# Editing a minibinder against a Tim44/TimA family protein

The target, a putative Tim44/TimA family adaptor from Brevundimonas sp.: LDAVTLASIAGLRARDPNFDPTRFLEGARQAHETIVRAYASGDRETLKPLLTPHVMASFEGGIAAREARGESEEVEFLHPARADLEMATAEENRAVAKVRFLAELRNRVKASDPSTEEQVEERRVAEVWTFERTLGASDPNWLLARTEPAAA

The starting 65-residue minibinder: MSLKEELFKFYVEYFGFTEEEAKKAVDSRGDDEELLEWLYELYKEVYENGELPVYRNPEFFKPRR

Here is the predicted structure of the unmutated complex.
Amino acid sequence: LDAVTLASIAGLRARDPNFDPTRFLEGARQAHETIVRAYASGDRETLKPLLTPHVMASFEGGIAAREARGESEEVEFLHPARADLEMATAEENRAVAKVRFLAELRNRVKASDPSTEEQVEERRVAEVWTFERTLGASDPNWLLARTEPAAA
Amino acid sequence: MSLKEELFKFYVEYFGFTEEEAKKAVDSRGDDEELLEWLYELYKEVYENGELPVYRNPEFFKPRR
């Protein structure tokens, strides 16, 4: 980690002494895989506790569009995604952490029309995900608050 | 106005669905009243906060080739 990132982590740890970057990143990687799979399968119950309302609404739009087309999707990680901590800081009453993910995915999309062949695509996906947690709250869980494309 | 009619309006006005797509999306929820209420309250909250729910997940969902 560079010096700017290390300084911001120190500021976060002053407000949240239990924050451990290594443990956080493993949890973030697991959450990323869970969220990507749940989005593909339309699993709202898995998504609800992991997303802020804004992100949930955006993801629900994508799920609804796929369902309107009668499509189903399966996703496979070709290997565990790479996760790099880009930022971790405390802002007012929130902890904020940005994680860059690089994933290599195989997507399988099948339409409801039985004559349509299954579509399979492998993609390299790079995104920065912003996680937030309320400091001082009894709930220790981080929520995905923003996604944005990243340069691959 | 019913929950389904409210959701239909959200899909057309804020998600950019055609009316046919919006109807299919609403119909796919069936009669699951708990889900319909949850969706309505979610979209209403985001809308009232001045945020527009946007369809933003191009990396996980692409048009068919």

The site centres on the target's helical stretch from Pro53 to Arg69, along with helical Tyr39, Arg44 and Lys48 and strand residues including Arg123, Val125 and Glu127. The binder meets it with three helices and a tail loop. Nothing here is measured in a lab: structures and outcomes alike are computed. Each design edits the best binder so far, called the baseline.

## A25L

Problem: Is A25L, in helix 2, likely to harm binding?

Solution: Yes, it is likely harmful. Ala25 only grazes the target's Ala64 and Ala68, and with leucine the complex cannot be modelled confidently. The gap probably suits a small side chain, and alanine stays.

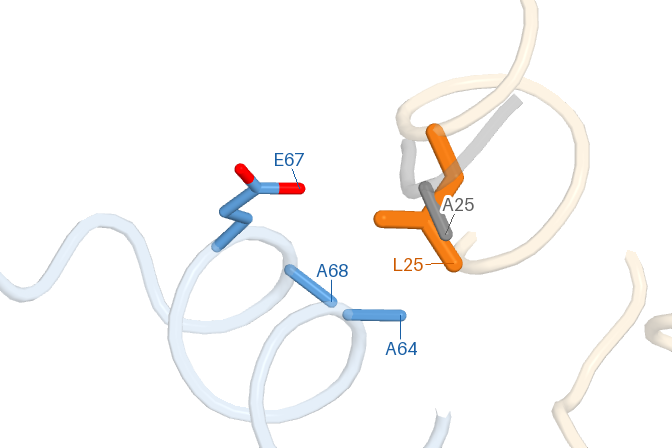
A25L near target Ala64, Glu67 and Ala68, with the old side chain gray, the new one orange and target residues blue. Here and below, any dashes link polar atoms that lie close in one sampled model; the text follows the consensus of the predictions, so the two can differ.

## V54F

Problem: Would V54F, in the tail, loosen the binder's grip?

Solution: No, its predicted grip tightens, making this the baseline. Val54 has a backbone hydrogen bond to target Ser58, whereas Phe54 merely brushes target Thr147. The gain may be indirect: binder Phe15, Arg29 and Val46 pick up contacts with target Ala57, Ala64 and His54 respectively, although the tail loses others.

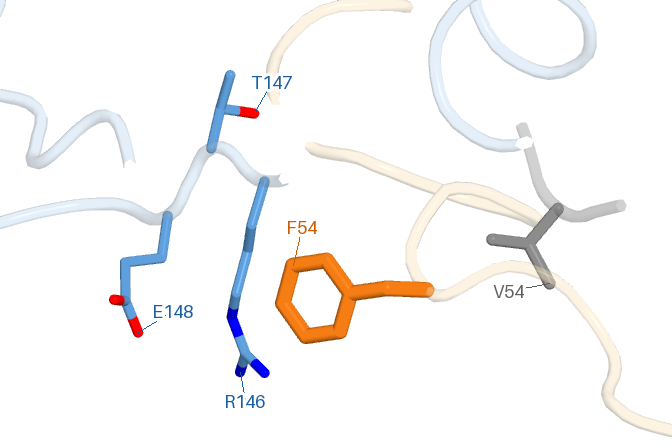
V54F near target Arg146, Thr147 and Glu148, with the old binder laid onto the new pose.

## F17S

Problem: Does F17S, in the loop after helix 1, favour or disfavour binding?

Solution: It is predicted to disfavour binding strongly. Phe17 covers the target's Ala64 and Ala65, and serine leaves no reliable binding arrangement. A small polar group presumably cannot replace a ring over these methyl groups, so Phe17 remains.

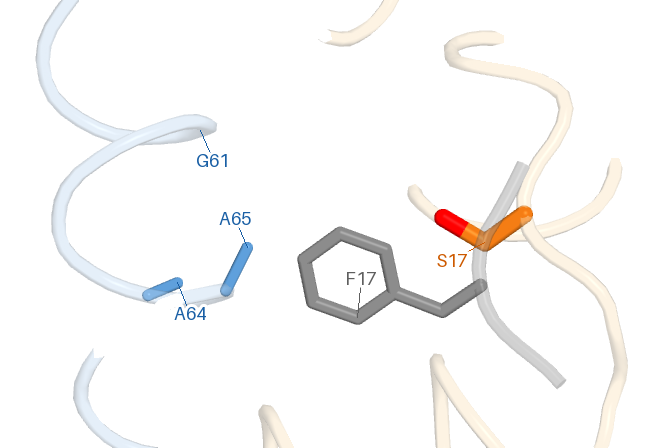
F17S near target Gly61, Ala64 and Ala65.

## F60Y

Problem: Does F60Y, in the tail, make the binder stick better?

Solution: Yes, predicted binding improves, and the baseline adopts it. Phe60 rests against target Tyr39 and Phe59; Tyr60 instead lies against target Glu127 and Thr147, hydrogen bonding to both. The added hydroxyl plausibly suits these polar neighbours in this pose.

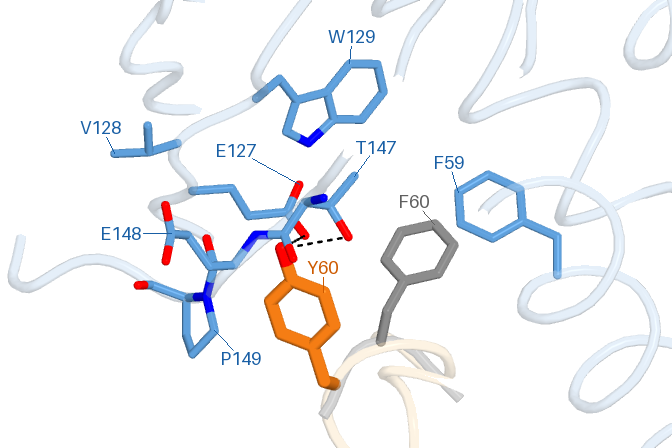
F60Y near target Phe59, Glu127, Trp129 and Thr147.

## R29Y

Problem: Is R29Y, in helix 2, likely to harm binding?

Solution: No, it is likely beneficial, and joins the baseline. Arg29 forms salt bridges with target Glu60 and Glu67 but sits near the target's positive Arg44. Tyr29 only skims Arg44 and Ala64, while the pose shifts and binder Ala25 settles against Ala64. Relieved repulsion or better seating may outweigh the lost salt bridges.

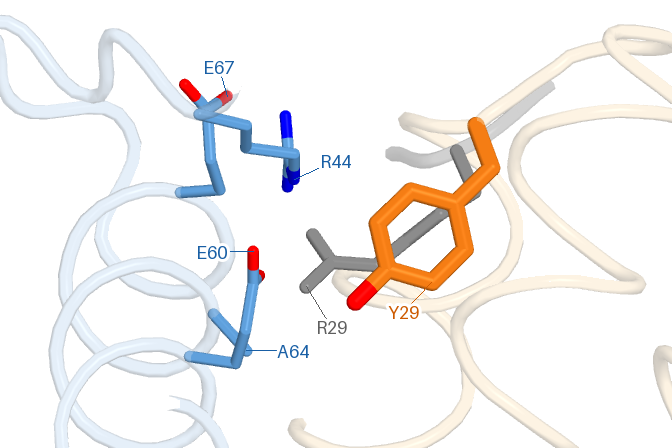
R29Y near target Arg44, Glu60, Ala64 and Glu67.

## E45V

Problem: Would E45V, in helix 3, loosen the grip?

Solution: No, the predicted grip stays about the same. Glu45 leans on target Pro53, while valine makes no lasting contact. The pose shifts and binder Leu52 gains a backbone hydrogen bond to target His54, perhaps compensating. The baseline is unchanged.

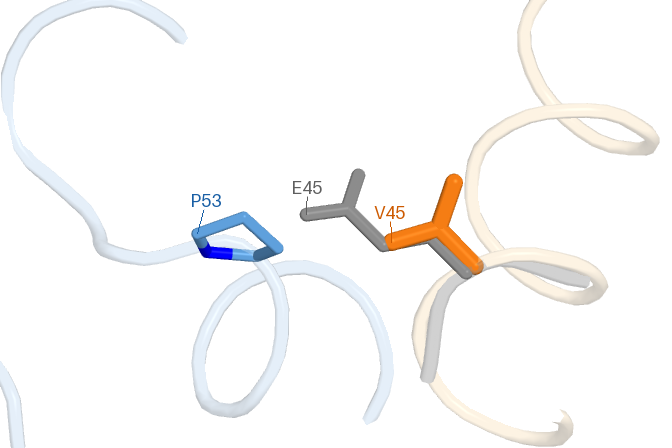
E45V near target Pro53.

## D27A/E59M

Problem: Does D27A/E59M, in helix 2 and the tail, favour or disfavour binding?

Solution: It is predicted to do neither. Position 27 has no persistent target contact before or after, and both Glu59 and Met59 only graze target Glu127. These positions seem peripheral, and neither edit is kept.

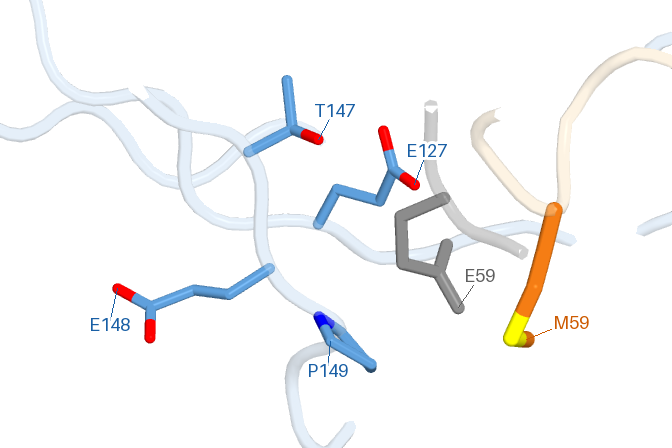
The E59M edit near target Glu127, Thr147, Glu148 and Pro149.

## L42A

Problem: Does L42A, in helix 3, make the binder stick better?

Solution: No, predicted binding becomes far worse. Leu42 nestles against target Pro53, Met56 and Ala57, and the alanine design finds no dependable pose. Shortening the side chain probably hollows out a central hydrophobic contact, so leucine stays.

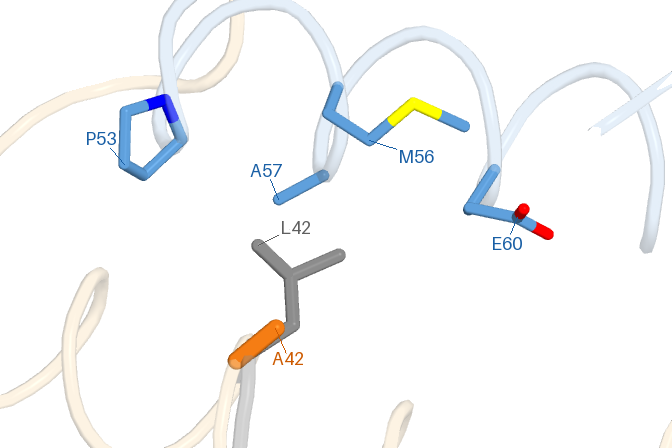
L42A near target Pro53, Met56, Ala57 and Glu60, with the variant laid onto the earlier pose.

## E59M

Problem: Is the tail edit E59M, by itself, likely to harm binding?

Solution: No, it is likely neutral. Methionine trades a slight touch on target Glu127 for packing against target Val36. This new hydrophobic contact brings no clear predicted gain, and the baseline keeps Glu59.

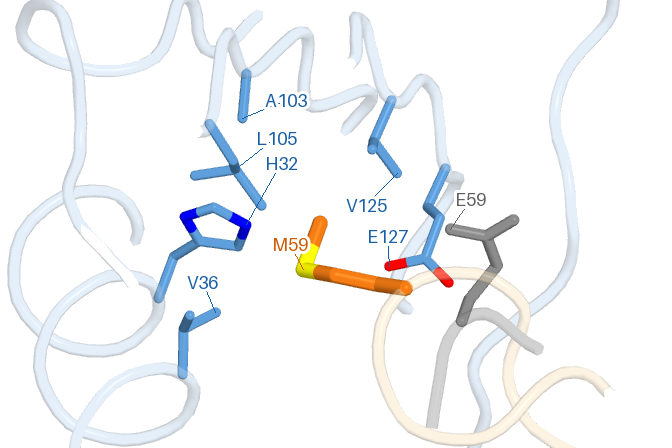
E59M near target His32, Val36 and Glu127, with the old binder laid onto the new pose.

## W38Y

Problem: Would W38Y, in helix 3, loosen the grip?

Solution: No, the modelled grip holds roughly steady. Trp38 lies against target Lys48, Met56 and Glu60. Tyrosine keeps Lys48, loses Met56 and hydrogen bonds to Glu60, plausibly an even exchange of packing for a polar bond. Trp38 remains.

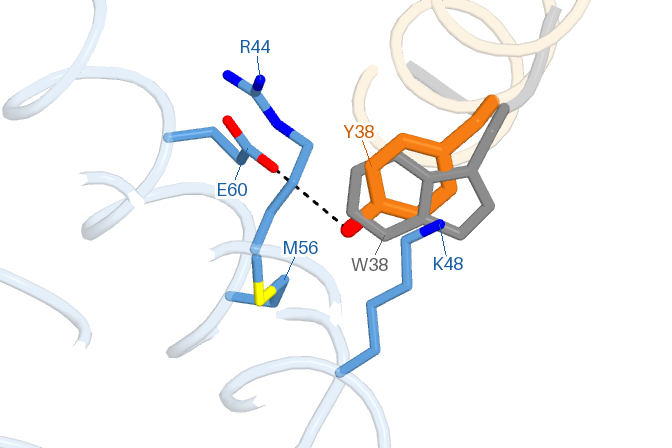
W38Y near target Arg44, Lys48, Met56 and Glu60.

## Y11L

Problem: Does Y11L, in helix 1, favour or disfavour binding?

Solution: It heavily disfavours predicted binding. Tyr11 rests on target Ala64, and with leucine no convincing complex emerges. Hydrophobicity alone seems insufficient; the ring may supply reach or support the binder's fold. Tyrosine stays.

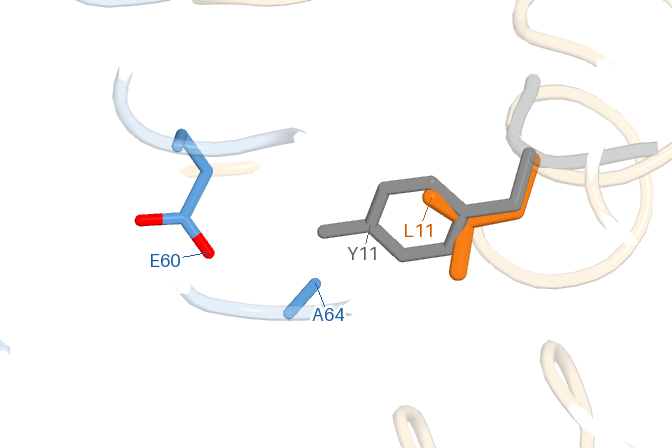
Y11L near target Glu60 and Ala64.

## L39N/K62E

Problem: Does L39N/K62E, in helix 3 and the tail, make the binder stick better?

Solution: No, predicted binding falls sharply, and both edits are dropped. Leu39 presses against target Glu60, while Lys62 just brushes target Arg123. The edited binder cannot be placed confidently, and this design alone cannot say which edit is responsible.

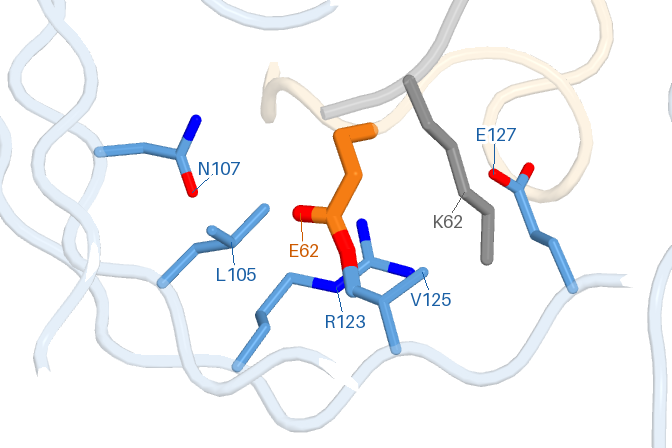
The K62E edit near target Arg123, Val125 and Glu127.

## L39R

Problem: Is L39R, in helix 3, likely to harm binding?

Solution: Yes, it is likely very harmful. Arginine could in principle pair with target Glu60, which Leu39 contacts, yet the pose becomes unreliable. Both polar replacements appear in much weaker designs, suggesting that this position needs nonpolar packing. Leu39 stays.

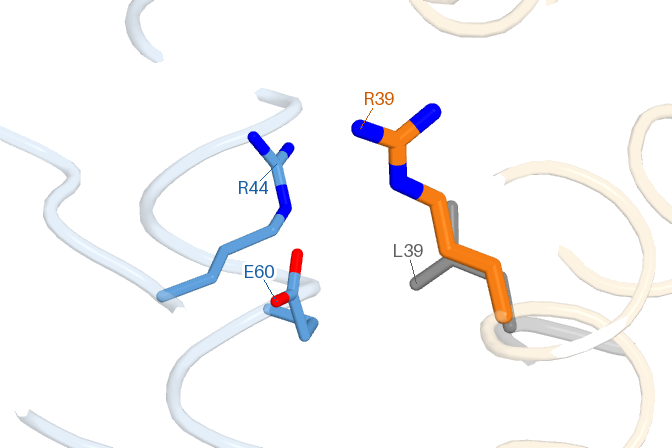
L39R near target Arg44 and Glu60, with the variant laid onto the earlier pose.

## K62E

Problem: Would the tail edit K62E, by itself, loosen the grip?

Solution: No, the predicted grip is about the same, and the baseline stands. Like lysine, glutamate only skims target Arg123, adding a faint contact with target Tyr39. Charge seems unimportant here, which points to L39N as the likely problem in L39N/K62E.

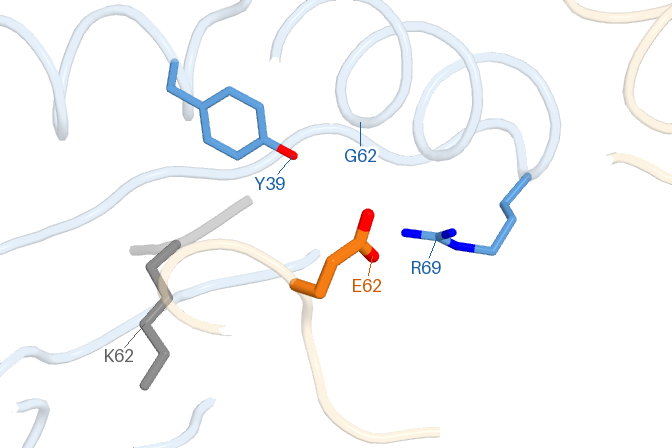
K62E near target Tyr39, Gly62 and Arg69, with the old binder laid onto the new pose.

## F54P/Y60F

Problem: Does F54P/Y60F, both in the tail, favour or disfavour binding?

Solution: It favours predicted binding and becomes the baseline. Phe54, by now resting on target Ser58, gives way to a proline with a backbone hydrogen bond to that serine. Tyr60 no longer holds a steady contact in the preceding baseline, whereas Phe60 lies against target Val125 and Glu127. Proline may stiffen the tail, but neither edit can be credited alone.

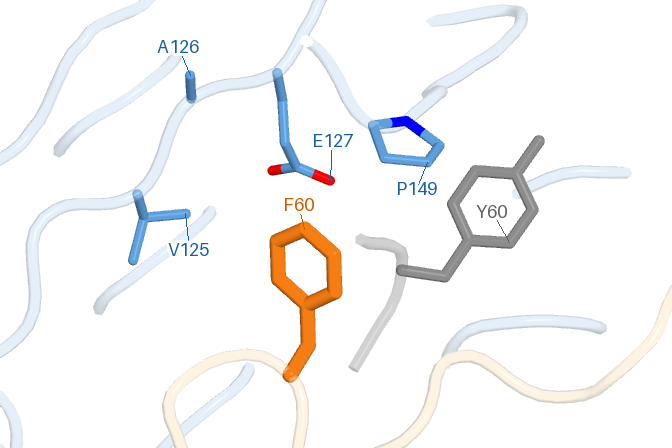
The Y60F edit near target Val125 and Glu127, with the old binder laid onto the new pose.

## V46A

Problem: Does V46A, in helix 3, make the binder stick better?

Solution: No, modelled binding is much worse. Val46 fits against target Pro53, His54 and Ala57, while alanine scarcely reaches Ala57. Valine's branches apparently fill space that matters, and it stays.

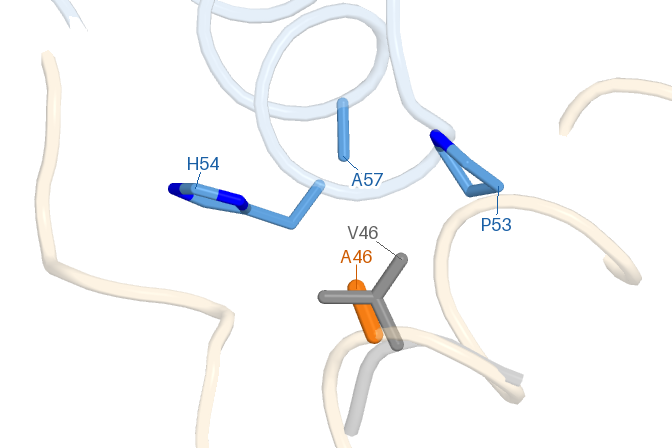
V46A near target Pro53, His54 and Ala57.

## L35M/E45L

Problem: Is L35M/E45L, both in helix 3, likely to harm binding?

Solution: Yes, it is likely harmful, and the baseline stands. Met35 lies against target Arg44 as Leu35 does, and Leu45 packs against target Pro53, which Glu45 only grazes. Binder Phe60 also gains target His32 and Leu105. These contacts do not explain the decline, and neither edit can be singled out.

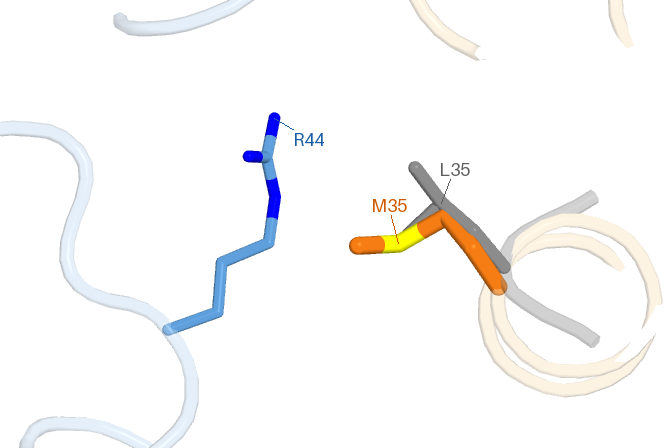
The L35M edit near target Arg44.

## What this target wants

The best design overall comes from F54P/Y60F: MSLKEELFKFYVEYFGFTEEEAKKAVDSYGDDEELLEWLYELYKEVYENGELPPYRNPEFFKPRR

It differs from the start only by R29Y and V54P, since position 60 returns to phenylalanine. Its interface is confidently modelled, and its predicted binding is far better.

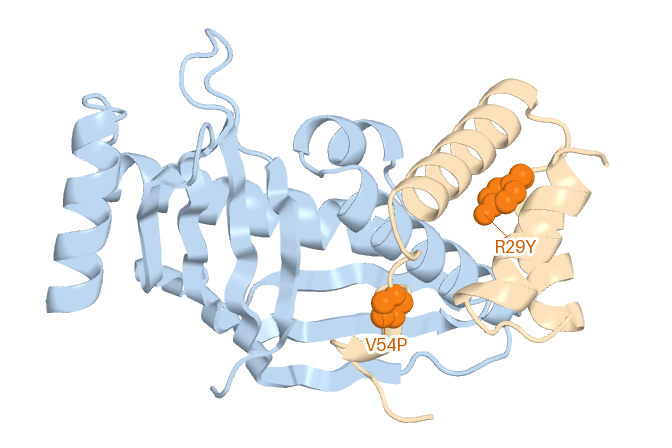
The whole final complex, with the target pale blue, the binder pale orange and side chains that differ from the start as orange spheres.

The predictions favour close packing along the target's helical stretch. Binder Leu42 and Val46 supply aliphatic bulk around target Pro53 and Ala57, and Leu39 supplies it against target Glu60. Aromatic Tyr11 and Phe17 cover the patch around target Ala64, where binder position 25 is better as alanine than leucine. Position 38 accepts tryptophan or tyrosine.

Near target Arg44, the predictions prefer tyrosine to arginine at binder position 29, despite the salt bridges given up. In the tail they favour Pro54 and Phe60 together, against target Ser58 and the Val125/Glu127 strand, though the better ring at position 60 appears to depend on context.

The edits to avoid, by these predictions, are shrinking positions 42 or 46, removing the rings at 11 or 17, making 39 polar, crowding 25, and pairing L35M with E45L. The charge changes tried at 27, 59 and 62 offer no clear predicted gain.